The target was a stress-response A/B barrel domain-containing protein from Corynebacterium.

Target sequence: MIRHVLMIRWKDSFTDDIRSKWVDGLEKLEANIPGLLKLIHGHDILKTEKSWDHVIIADFTSTEAIAVYNTHPLHEAIKPYSLPNAEEIAYVDFELP

Starting nanobody, numbered sequentially along the chain: EVQLLESGGGEVQPGGSLRLSCAASGSISSIFAMSWYRQAPGKQREWVSTINDDGGTAYAESVKGRFTISRDNAKNTLYLQMSSLRAEDTAVYYCARVDVDEDDDDLLEVYWGQGTLVTVKP

All structures and binding effects were predicted by computation, and none was measured.

In trial 1, G56Y in the binder's CDR2 was expected to raise affinity for the target. Glycine had only grazed target P80, whereas tyrosine lay against I18, P80 and Y81. The ring probably helped by covering a hydrophobic patch that a residue with no side chain had left open. G56Y was carried forward as the running best.

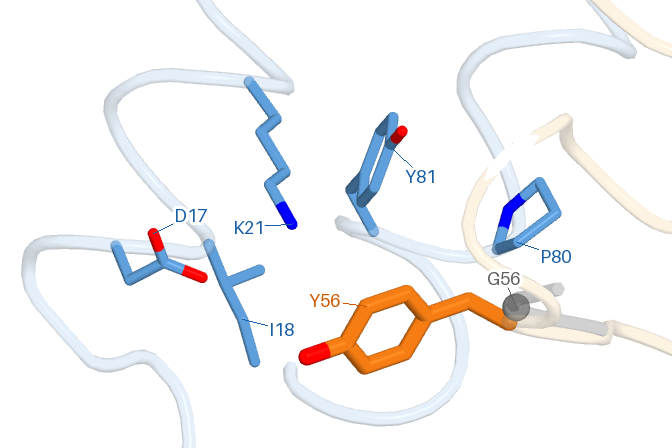
G56Y, with the old residue in gray, the new side chain in orange, and target D17, I18, K21, P80 and Y81 in blue. These views use one predicted model apiece and draw its polar contacts as dashes; some don't hold up in repeat predictions, and the text doesn't count them.

Under N52L, tried in CDR2 in trial 2, the predicted affinity moved sharply downward. Asparagine had touched target Y81 and hydrogen-bonded to it. Leucine kept the contact and reached target A77, but could not form the bond. Binder T50 also lost its hydrogen bond to the backbone of target E76, and binder D54 and A58 lost packing against target K21 and K79, respectively. A bulkier, nonpolar side chain seemed to unsettle its neighbors, and N52 was retained.

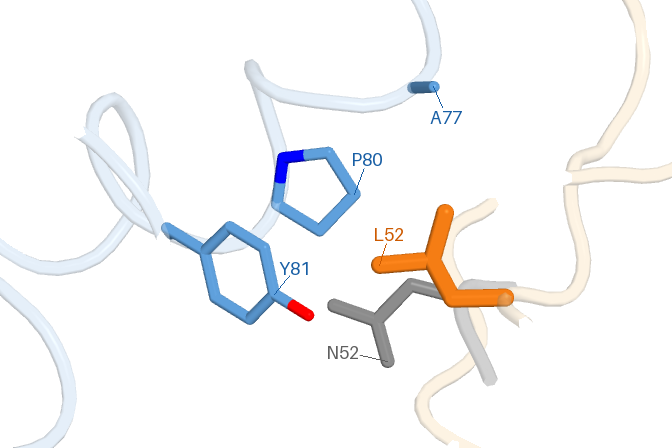
N52L beside target A77, P80 and Y81.

The L107Y variant of trial 3 looked, as modelled, like neither a better nor a worse binder than the running best. This CDR3 leucine had just brushed target N32, and tyrosine settled against target A31. Meanwhile, binder A96 lost contact with target P73, and binder D106 lost its salt bridge to target K28. The changes may have offset one another or may each have mattered little. The substitution was not kept.

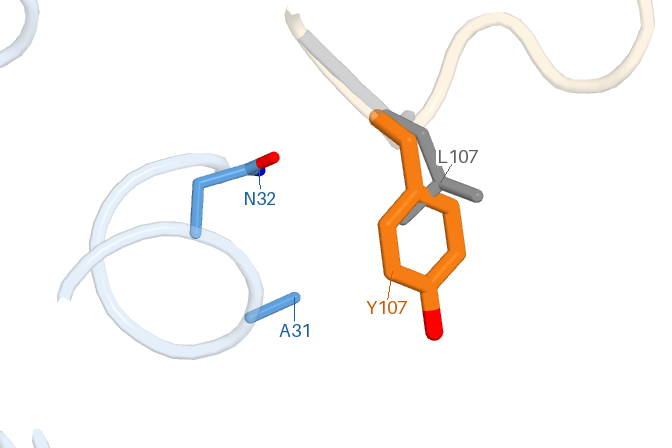
L107Y with target A31 and N32.

A96H, in CDR3, was likely a large setback in trial 4. Histidine met target P73 as alanine had, but three hydrogen bonds disappeared: binder Y37 to the target T71 backbone, binder T50 to the target E76 backbone, and binder N52 to target Y81. A new bond from Y37 to target E76 and new contacts from binder F32 to target G25 and I78 did not compensate. The ring was probably too large for the space, so alanine stayed.

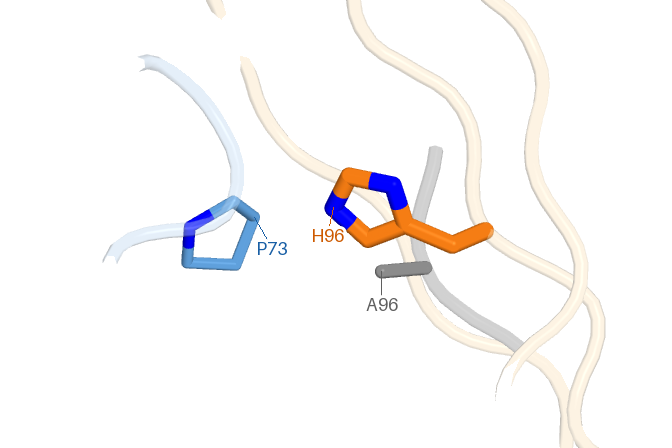
A96H next to target P73.

Summed up in a word, the prediction for L108H in trial 5 was neutral. At this CDR3 position, histidine preserved the packing against target K28 and L74 and the backbone hydrogen bond to N32, though it no longer packed against N32. Binder F32 traded target K28 for L74, while binder V110 lost target L74 and binder D54 stopped packing against target K21. The site appeared to tolerate a polar ring without profiting from it. The running best was unchanged.

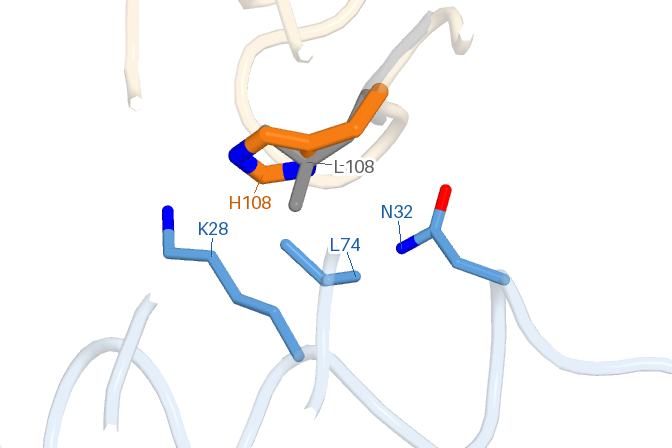
L108H among target K28, N32 and L74.

In trial 6, the modelled interface for A33V in CDR1 was likely worse than that of the running best. Both residues rested on target A77, so the two added methyl groups found no new partner. Neighboring binder F32 lost target K28 and A77, and binder T50 lost its bond to the target E76 backbone. The branched side chain may have held the surfaces apart where alanine let them sit close. It was dropped.

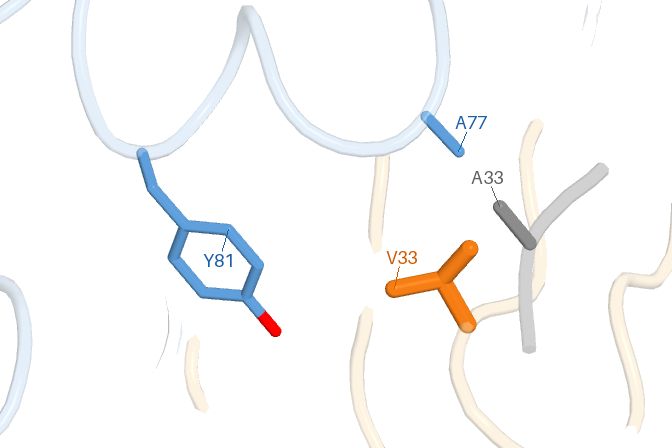
A33V with target A77 and Y81.

N52T in the binder's CDR2, trial 7, was expected to raise affinity. Threonine gave up asparagine's hydrogen bond to target Y81 and nestled against both P80 and Y81. Binder F32 gained target I78, while binder A96 lost target P73. The Y81 bond was evidently dispensable, so its loss alone was unlikely to explain the earlier leucine result. A compact, partly polar side chain seemed to suit the site. N52T joined G56Y in the running best.

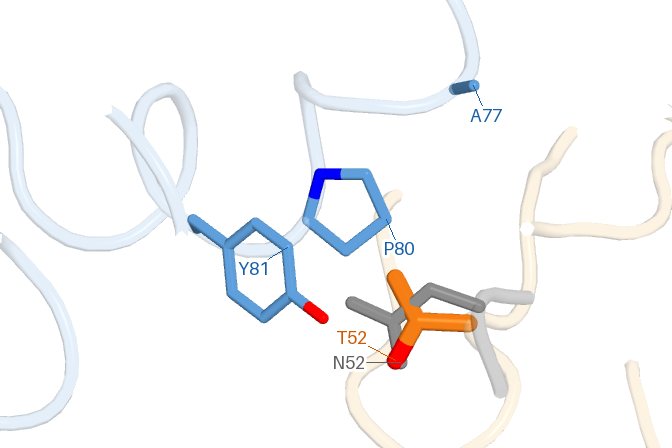
N52T beside target A77, P80 and Y81.

Under V110N in trial 8, the computed affinity fell steeply. This CDR3 valine had lain against target P73 and L74, two nonpolar side chains. The variant could not be placed reliably on the target, so there were no new contacts to interpret. Putting a water-loving amide on that surface was a plausible cause, but only a conjecture. Valine was retained.

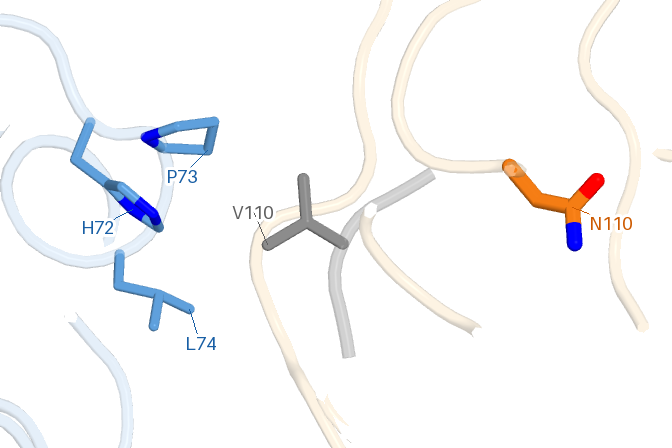
V110N laid onto the earlier design's pose, with target H72, P73 and L74.

In trial 9, the A58D variant looked like a far worse binder than the running best in the prediction. The CDR2 alanine had fitted against target K79, P80 and P84. Aspartate kept the prolines but lost K79, forming no salt bridge despite the opposite charges. Binder W47 came away from target K79 and L83, and binder T50 lost its bond to the target E76 backbone. Binder F32 reached target G25 and binder T52 bonded to target Y81, but these gains were not enough. A larger, charged group probably fitted this snug site poorly, and it was discarded.

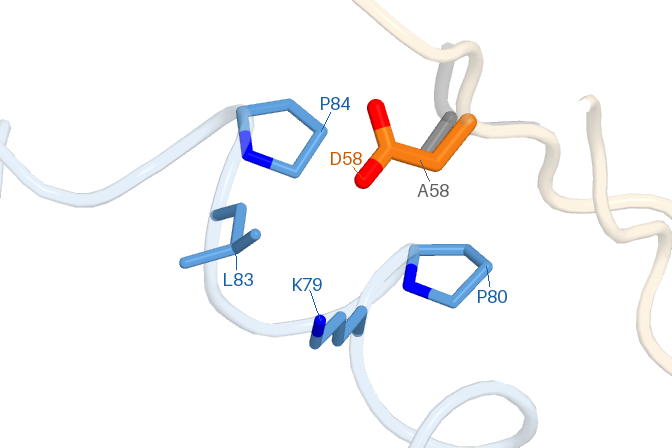
A58D with target K79, P80, L83 and P84.

L107Q in trial 10 was predicted to be a wash. Glutamine, like leucine, only skimmed target A31 and N32, which suggested that this CDR3 side chain was too peripheral for its polarity to matter. The hydrogen bond from binder Y37 to the target T71 backbone disappeared at no evident cost. L107 stayed.

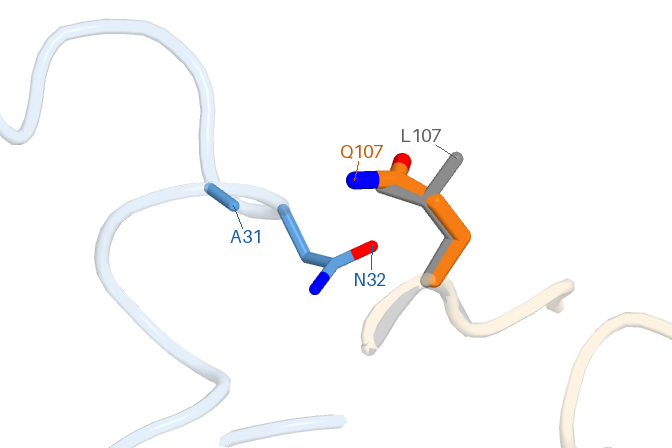
L107Q near target A31 and N32.

In short, the predicted result for T52V in trial 11 was much worse. Valine has nearly the shape of threonine, with a methyl in place of the hydroxyl, and it met the same target residues, P80 and Y81. Elsewhere, binder F32 lost target I78 and binder T50 lost target A77. These modest changes did not fully explain so large a drop. Taken with N52L, the result suggested that this CDR2 position needed a polar group, even without a direct hydrogen bond to the target. Threonine was kept.

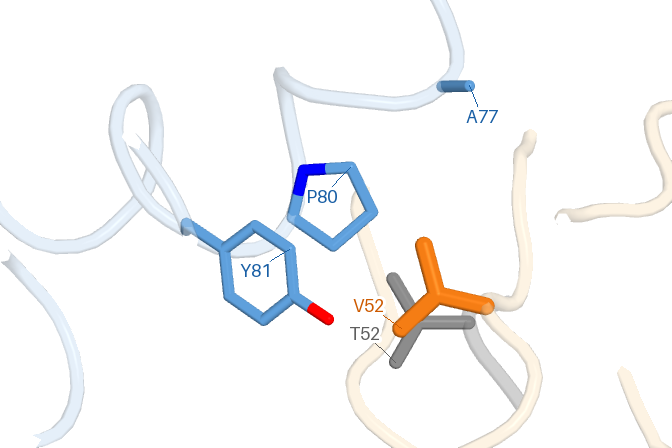
T52V beside target A77, P80 and Y81.

The computed interface for Y56F in trial 12 was likely on a par with that of the running best. Phenylalanine covered target I18, P80 and Y81 just as tyrosine had, and no other contact changed. Removing only the hydroxyl pointed to the aromatic ring as the source of the earlier gain at this CDR2 position. The running best kept Y56.

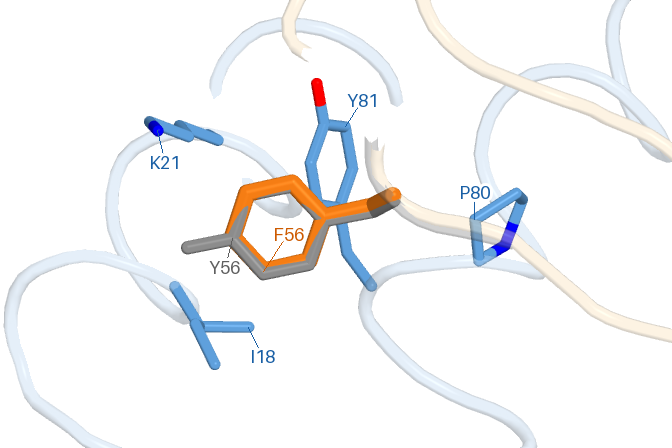
Y56F with target I18, K21, P80 and Y81.

In trial 13, L107V in the binder was expected to leave affinity intact. Leucine had made glancing contact with target A31 and N32, and the shorter valine grazed only N32. Aromatic, polar and branched replacements had now all fared alike, consistent with a CDR3 position at the rim of the interface. The substitution was not adopted.

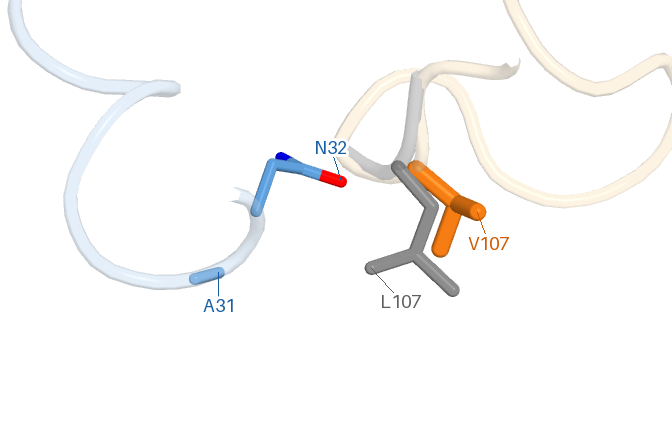
L107V near target A31 and N32.

Under A58I in trial 14, the modelled affinity moved far downward. Isoleucine still touched target K79 and P80 but exchanged P84 for L83. As with aspartate, binder framework residue W47 lost target K79 and L83, and binder T50 lost its bond to the target E76 backbone. Since a charged and a hydrophobic replacement caused the same losses, size was the likelier problem at this CDR2 position. Alanine remained.

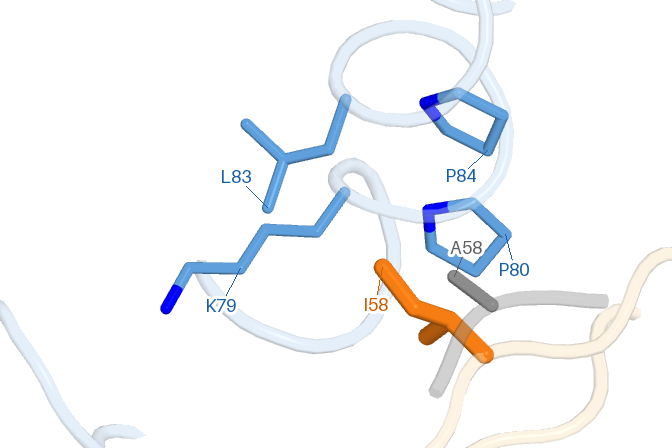
A58I with target K79, P80, L83 and P84.

The D105W variant of trial 15 was predicted to bind neither better nor worse than the running best. This CDR3 residue hydrogen-bonded to target K28 through its backbone, and tryptophan did the same, which probably explained why so drastic a side-chain change was tolerated. Binder Y37 lost its bond to target T71 and binder D106 its salt bridge to target K28, without apparent penalty. D105 was left in place.

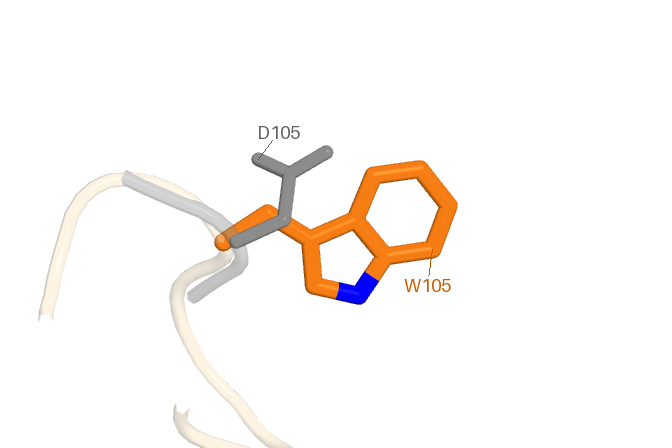
D105W, with no target residue near enough to be drawn.

L108Y in trial 16 was likely an improvement in predicted binding. Tyrosine kept all the partners of the CDR3 leucine, lying against target K28, N32 and L74 and preserving the backbone hydrogen bond to N32. Binder F32 gained target L74 as binder V110 lost it, and the salt bridge from binder D106 to target K28 disappeared. The larger ring may have filled the site more fully than leucine or histidine, although the contacts alone did not establish this. L108Y was carried forward.

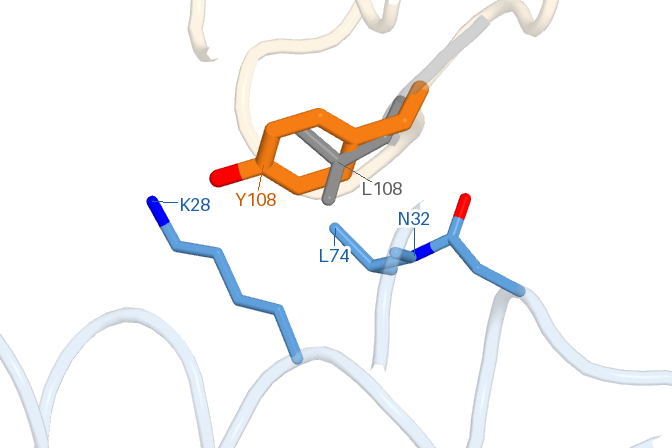
L108Y among target K28, N32 and L74.

The best design overall combined N52T, G56Y and L108Y. It was predicted to bind far better than the starting nanobody, and its interface was modelled with confidence.

Final sequence: EVQLLESGGGEVQPGGSLRLSCAASGSISSIFAMSWYRQAPGKQREWVSTITDDGYTAYAESVKGRFTISRDNAKNTLYLQMSSLRAEDTAVYYCARVDVDEDDDDLYEVYWGQGTLVTVKP

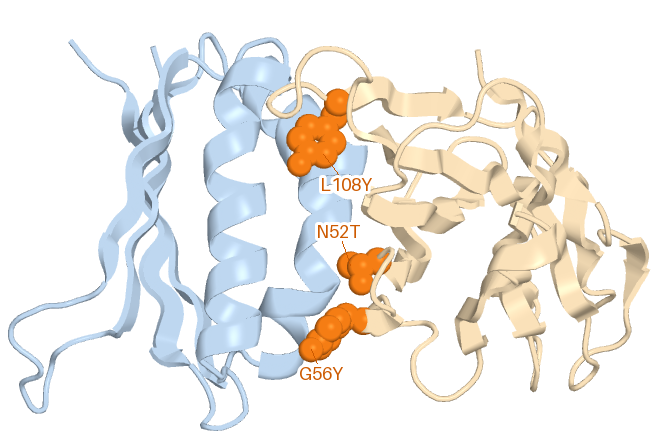
The whole final complex, with the target in pale blue, the binder in pale orange, and side chains that differ from the start as orange spheres.

The predictions favored a binder that covered the largely helical target stretch from T71 to P84, with an aromatic ring on either flank. At binder position 56, tyrosine or phenylalanine suited the patch of target I18, P80 and Y81. At binder position 108, tyrosine did better than leucine against target K28, N32 and L74, whereas histidine only matched it. Between these, the models preferred a small polar residue at binder position 52, with threonine the best tried, and nonpolar valine over asparagine at 110. Binder F32, W47 and V98 supplied further packing and binder D54 paired with target K21, though none of these was varied.

The predictions argued against leucine or valine at binder position 52 and against added bulk at binder A33, A58 and A96. Every enlargement of those alanines lowered predicted affinity and broke the hydrogen bond from binder T50 to the target E76 backbone, which made that bond a likely sign of a close fit. The side chains at binder positions 105 and 107 mattered little, and the D106 salt bridge appeared expendable. Overall, the models favored keeping the closely fitted positions small and placing aromatic rings where the target had room for them.